# A nanobody against a DUF6678 protein

The target is a DUF6678 family protein from Mesoflavibacter, or possibly one domain of it. Its site is mostly helical, with acidic side chains bordering a hydrophobic patch.

Target sequence: MIQKKVVETLVDIINEFKCDVRLHWDCDTKIEVSQWDKWAIIPSDSYLELPSVGPVNISSCKVLEIKTKKTIVIGRLIEPKVIDYSEEIKELLFSNGIDFDFFNSIIKVKIH

Starting nanobody: EVQLVESGGGLVQAGGSLRLSCVASGIDVGKRLLAWYRQPPGNERDWVATIFKKFTGYADSVKGRFTVSRDNAKNTLYLQMNSLEPEDTATYYCWDRDRKIWGQGTLVTVSS

Numbering is sequential along each chain, not by an antibody scheme. The target's patch includes Ile13, Phe17 and Leu92, with Asp12 and Glu16 on one helical stretch and Glu87, Glu88 and Glu91 on another.

All structures and outcomes here are computational predictions, not experimental measurements. Each trial makes swaps in the template, the best nanobody so far, and is compared with it.

## CDR1 and the glutamates

Q: Binder Leu33 lies against target Glu88 and Glu91. What does Leu33→Val do?

A: The modelled interaction gets much weaker, and no reliable pose emerges. Valine is one carbon shorter and may not reach the target in this template, though there are no dependable contacts to check. Leu33 stays.

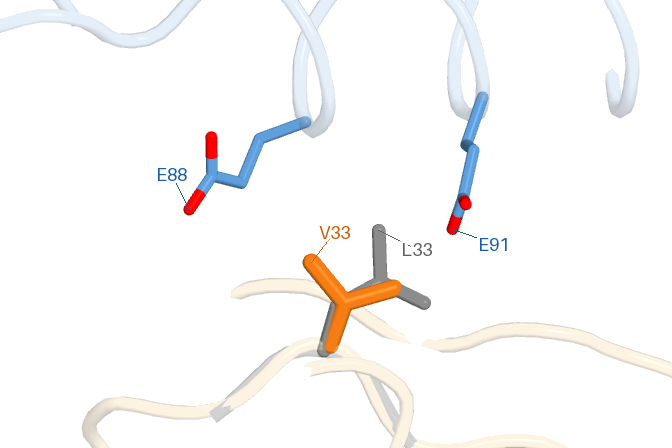
Leu33→Val laid onto the earlier pose near target Glu88 and Glu91, with the old side chain gray, the new one orange and target residues blue. Dashes in these pictures mark polar contacts in a single prediction; the text counts only contacts that most of the models share.

Q: How does Leu33→Tyr fare at the same spot, beside target Glu88 and Glu91?

A: It scores below the template and is dropped. The pose is again uncertain. A tyrosine hydroxyl can hydrogen-bond to glutamate, but the ring may be too bulky here.

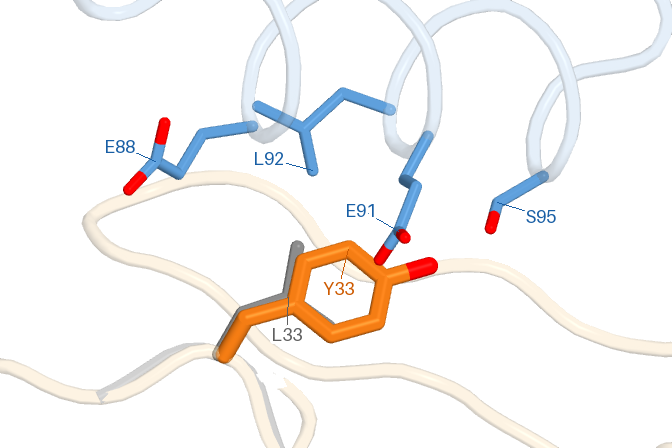
Leu33→Tyr laid onto the earlier pose, with target Glu88, Glu91, Leu92 and Ser95.

Q: Leu33→Ser offers the same two glutamates a small polar group. What follows?

A: Computed binding goes down, with no trustworthy placement, so leucine remains. Serine probably supplies too little nonpolar surface to cover the carbon stems of the glutamates.

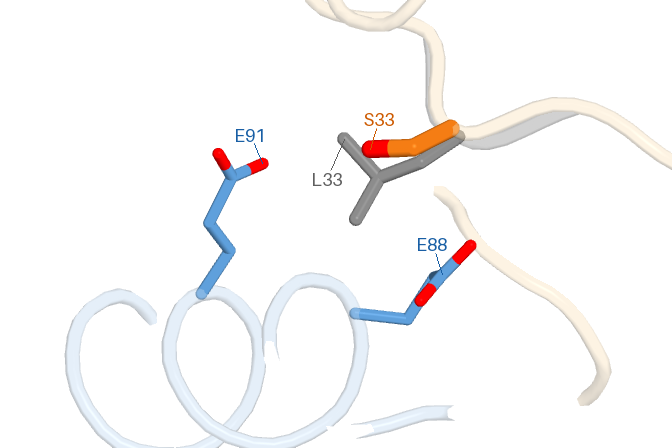
Leu33→Ser laid onto the earlier pose, with target Glu88 and Glu91.

## CDR2 and the hydrophobic patch

Q: Binder Phe55 touches target Asp12, Ile13, Glu16, Phe17 and Leu92. What is the effect of Phe55→His?

A: The calculation strongly disfavors it and finds no convincing pose. Histidine keeps a ring, but its polar nitrogens are probably costly to bury against isoleucine and leucine. The template is unchanged.

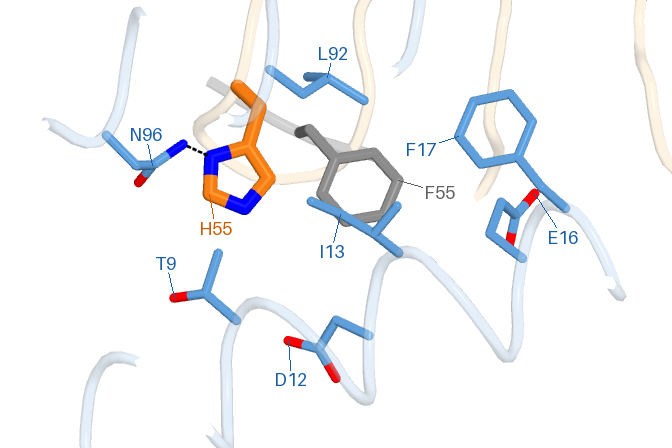
Phe55→His, with target residues including Asp12, Ile13, Phe17 and Leu92.

Q: Binder Phe52 rests against target Phe17, Glu88 and Leu92. What happens with Phe52→Trp?

A: Computed binding goes down sharply, and the swap is discarded. No pose is dependable, so crowding by the larger ring system is only a plausible explanation.

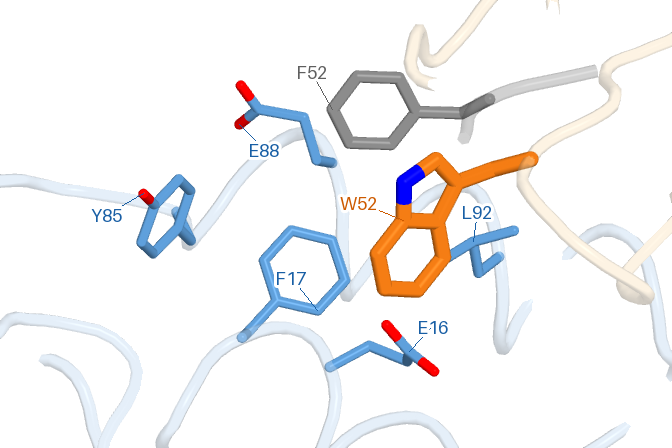
Phe52→Trp, with target Glu16, Phe17, Tyr85, Glu88 and Leu92.

Q: And Phe52→Met, facing the same target Phe17, Glu88 and Leu92?

A: This also scores far below the template, with an uncertain pose, so Phe52 stays. Methionine is hydrophobic, but its flexible, unbranched chain may fill the space poorly.

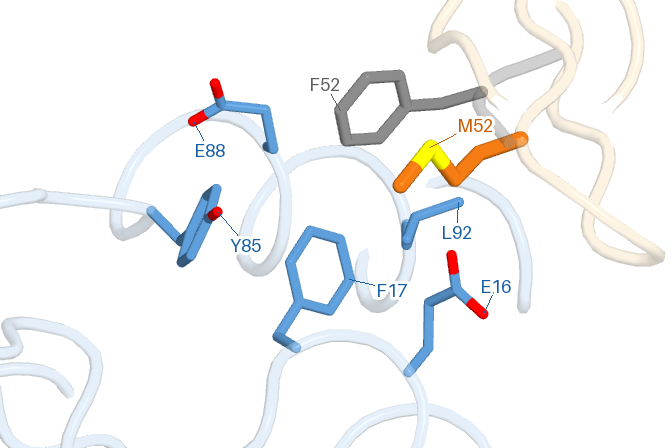
Phe52→Met, with target Glu16, Phe17, Tyr85, Glu88 and Leu92.

## CDR2 and CDR3 together

Q: Binder Phe55 covers the patch along with target Asp12 and Glu16, while binder Asp98 sits near the like charge of target Glu88. What does Phe55→Ile/Asp98→Arg do?

A: The modelled interaction gets stronger, and this becomes the template. Ile55 touches target Asp12, Ile13 and Leu92, letting go of Glu16 and Phe17. Arg98 forms a salt bridge with target Glu88 and a hydrogen bond to the backbone of Asp84.

Elsewhere, binder Leu33 reaches target Leu92, Thr50 hydrogen-bonds to Glu91, and Lys54 pairs with Asp12. Binder Phe52 loses target Glu88, and Lys53 loses Phe17. Turning repulsion into attraction is a likely benefit, but neither swap is tested alone, so the credit is shared.

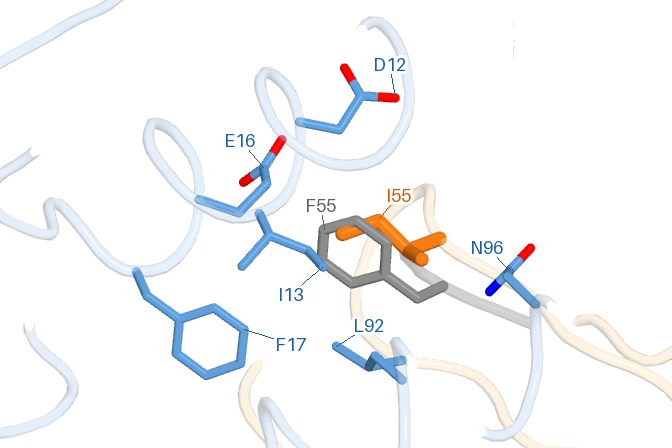
Phe55→Ile, with target Asp12, Ile13, Glu16, Phe17, Leu92 and Asn96.

Q: Binder Lys53 makes a salt bridge with target Glu16, and binder Tyr58 only grazes Ser95. How does Lys53→Arg/Tyr58→Leu compare?

A: The pair is disfavored by the calculation and set aside. Arg53 still touches target Glu16 but trades the salt bridge for a hydrogen bond to its backbone, while Leu58 remains peripheral. Binder Ile55 gains contact with Glu16, and Thr50 loses its hydrogen bond to Glu91. The missing charge pair may matter, although either swap could be responsible.

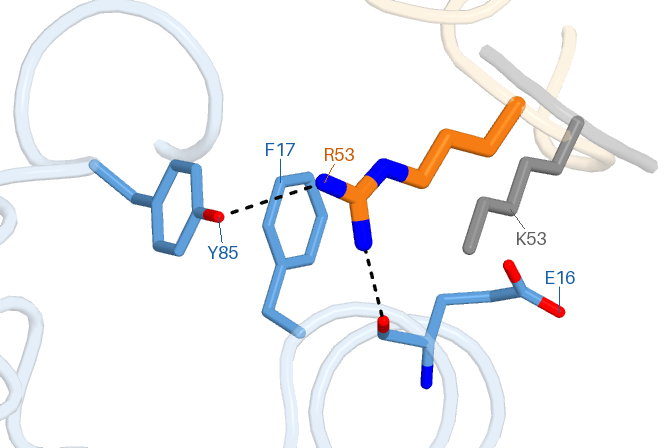
Lys53→Arg, with target Glu16, Phe17 and Tyr85.

Q: Binder Tyr58 brushes target Ser95, while binder Arg97 touches Glu88 and forms a salt bridge with Glu91. What comes of Tyr58→Asn/Arg97→Met?

A: Computed binding holds about steady, and the template stands. Asn58 stays at the margin, and Met97 lies along target Glu87, Glu88 and Glu91. The salt bridge and binder Thr50's hydrogen bond to Glu91 both disappear. Nonpolar contact may compensate, or the two swaps may offset each other.

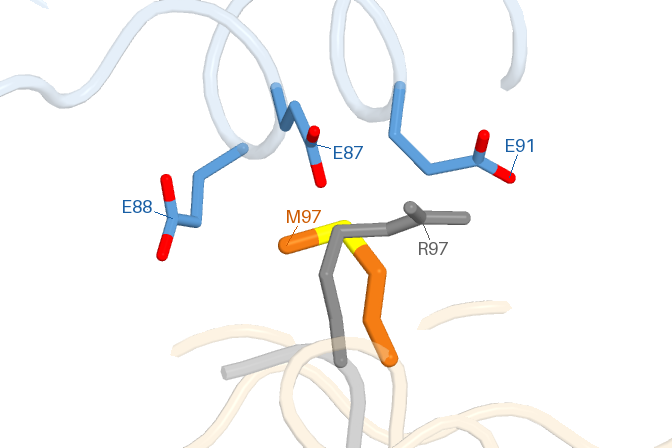
Arg97→Met, with target Glu87, Glu88 and Glu91.

## The acidic helix and its edge

Q: With Ile55 and Arg98 in the template, binder Leu33 touches target Glu88, Glu91 and Leu92. What does Leu33→Val do now?

A: It scores above the template and is carried forward. Val33 touches the same target residues, so the contacts alone do not explain the gain. This swap was strongly disfavored in the starting design, which suggests that the changes at 55 and 98 seat the nanobody in a way that suits a shorter side chain.

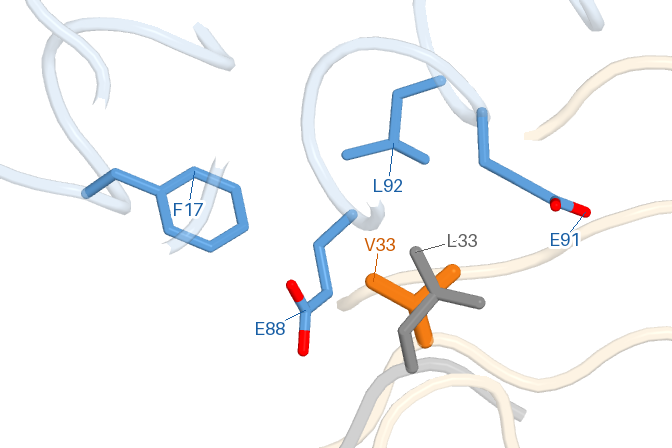
Leu33→Val, with target Phe17, Glu88, Glu91 and Leu92.

Q: Binder Arg97 lies against target Glu87 and Glu88 and pairs with Glu91. What is the result of Arg97→Tyr?

A: The modelled interaction is essentially unchanged, and the swap is not adopted. Tyr97 touches and hydrogen-bonds to target Glu91 but leaves Glu87 and Glu88. A positive charge appears dispensable at this position.

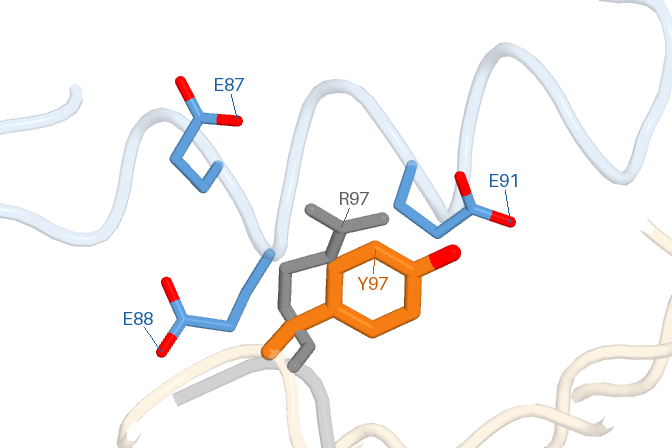
Arg97→Tyr, with target Glu87, Glu88 and Glu91.

Q: Binder Tyr58 has only a glancing contact with target Ser95. What about Tyr58→Phe?

A: It scores level with the template, which keeps tyrosine. Phe58 is just as marginal, so the hydroxyl probably contributes little.

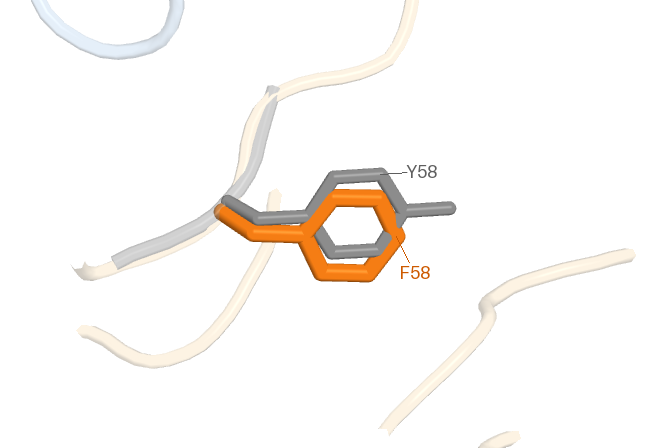
Tyr58→Phe, with no target residue close enough to be drawn.

Q: Binder Arg97 still touches target Glu87 and Glu88 and makes its salt bridge with Glu91. How does Arg97→Thr fare?

A: Computed binding goes up, and Thr97 joins the template. It keeps contact with target Glu87 and Glu88 while giving up the salt bridge, and neighboring binder Arg98 now also lies against Glu88. Unlike the larger methionine and tyrosine, compact threonine may leave Arg98 room to settle while still touching the helix itself.

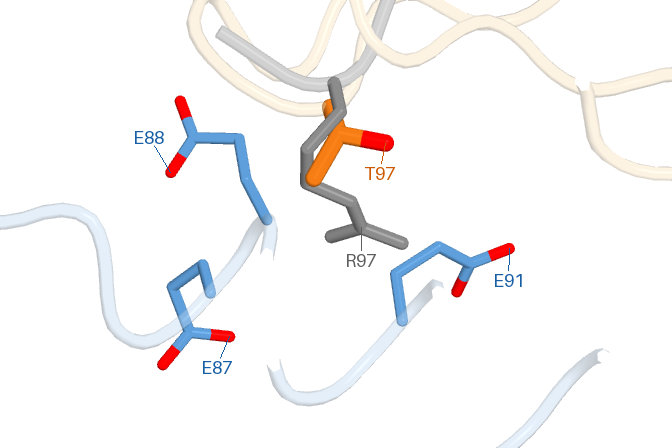
Arg97→Thr, with target Glu87, Glu88 and Glu91.

Q: Binder Val33 meets target Glu88, Glu91 and Leu92. What does Val33→Leu, restoring the original residue, do?

A: The modelled interaction gets weaker, so valine stays. Leu33 touches the same residues, but binder Thr50 loses its close fit against target Glu91, as does Arg98 against Glu88. In this template, the longer side chain seems to hold other binder residues off the helix.

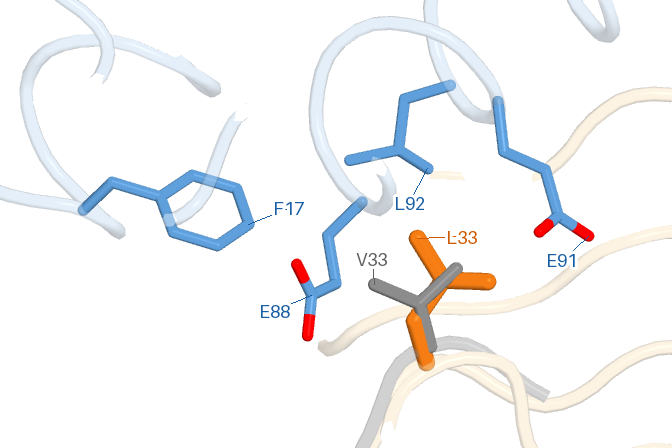
Val33→Leu, with target Phe17, Glu88, Glu91 and Leu92.

Q: Binder Thr97 sits against target Glu87 and Glu88. What happens with Thr97→Gly?

A: The variant scores far below the template and is dropped. Gly97 hardly reaches either glutamate, and binder Arg98 loses its hydrogen bond to the Asp84 backbone. New contacts do not make up for this: a backbone hydrogen bond from binder Val33 to target Glu88, binder Trp95 against Glu91, and binder Lys100 against Glu87. Glycine probably removes useful surface and loosens the loop that positions Arg98.

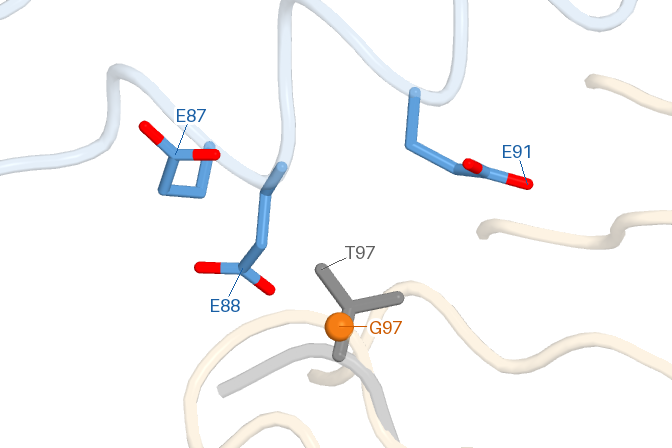
Thr97→Gly, with target Glu87, Glu88 and Glu91.

## CDR2 side chains on the patch

Q: Binder Ile55 contacts target Asp12, Ile13 and Leu92. What does Ile55→Val change?

A: Computed binding goes down, and isoleucine is retained. Val55 touches only target Leu92. With one carbon fewer, it apparently cannot span the patch to Asp12 and Ile13.

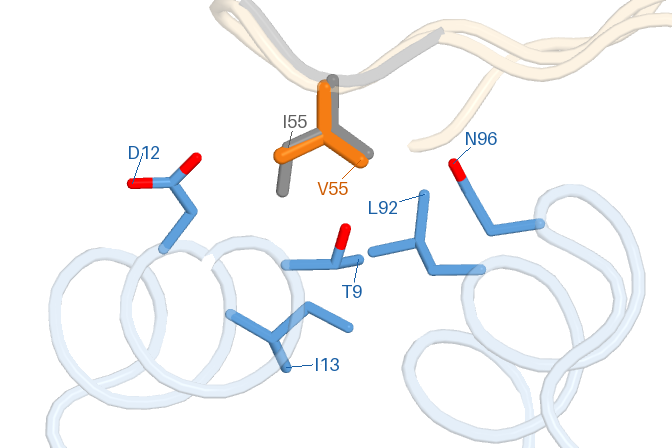
Ile55→Val, with target Thr9, Asp12, Ile13, Leu92 and Asn96.

Q: Binder Phe52 now lies against target Glu16, Phe17 and Leu92. How does Phe52→Leu compare?

A: The calculation has no clear preference, so Phe52 stays. Leu52 keeps the same partners, though binder Lys54 no longer fits as closely against target Asp12. A branched hydrophobic side chain seems able to replace the ring here. Tryptophan and methionine were tried in the starting design, so they are not directly comparable.

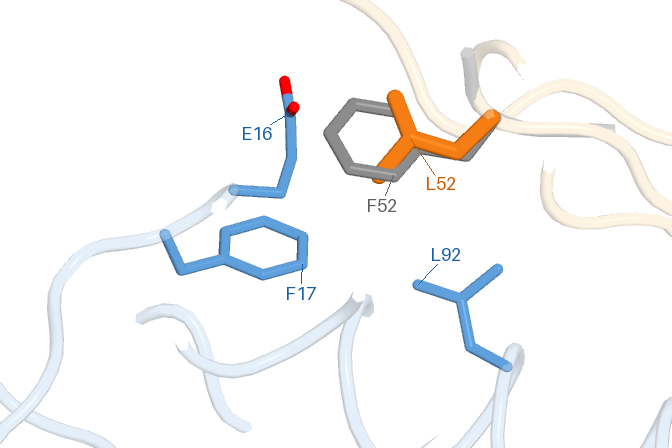
Phe52→Leu, with target Glu16, Phe17 and Leu92.

## The whole interface

The best design carries Leu33→Val/Phe55→Ile/Arg97→Thr/Asp98→Arg. It scores far above the start, and its interface is predicted with confidence.

Final nanobody: EVQLVESGGGLVQAGGSLRLSCVASGIDVGKRVLAWYRQPPGNERDWVATIFKKITGYADSVKGRFTVSRDNAKNTLYLQMNSLEPEDTATYYCWDTRRKIWGQGTLVTVSS

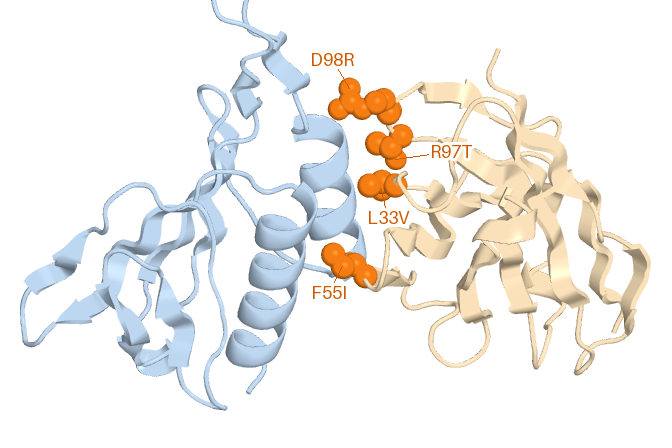
The final complex, with the target pale blue, the binder pale orange and the side chains that differ from the start as orange spheres.

The predictions favor a fitted hydrophobic center over target Ile13, Phe17 and Leu92. That means phenylalanine or leucine at binder 52 and isoleucine at 55, long enough to reach Ile13. At 33 they favor valine, but only in templates that already carry Ile55 and Arg98.

Around that center, the favored design meets acidic residues with positive charges: binder Lys53 with target Glu16, Lys54 with Asp12, and Arg98 with Glu88, the arginine also bonding to the Asp84 backbone. Position 97 does best with small, uncharged threonine, so not every available salt bridge is worth keeping. Binder Thr50 hydrogen-bonds to target Glu91, Thr56 makes a backbone hydrogen bond with Asn96, and Trp47 rests against Phe94 and Ser95, though no trial varies these three. Position 58 appears to matter little.

The calculations argue against glycine at 97, histidine or valine at 55 and, at least in the starting design, tryptophan or methionine at 52 and tyrosine or serine at 33. An acidic side chain at 98, facing target Glu88, is probably also best avoided.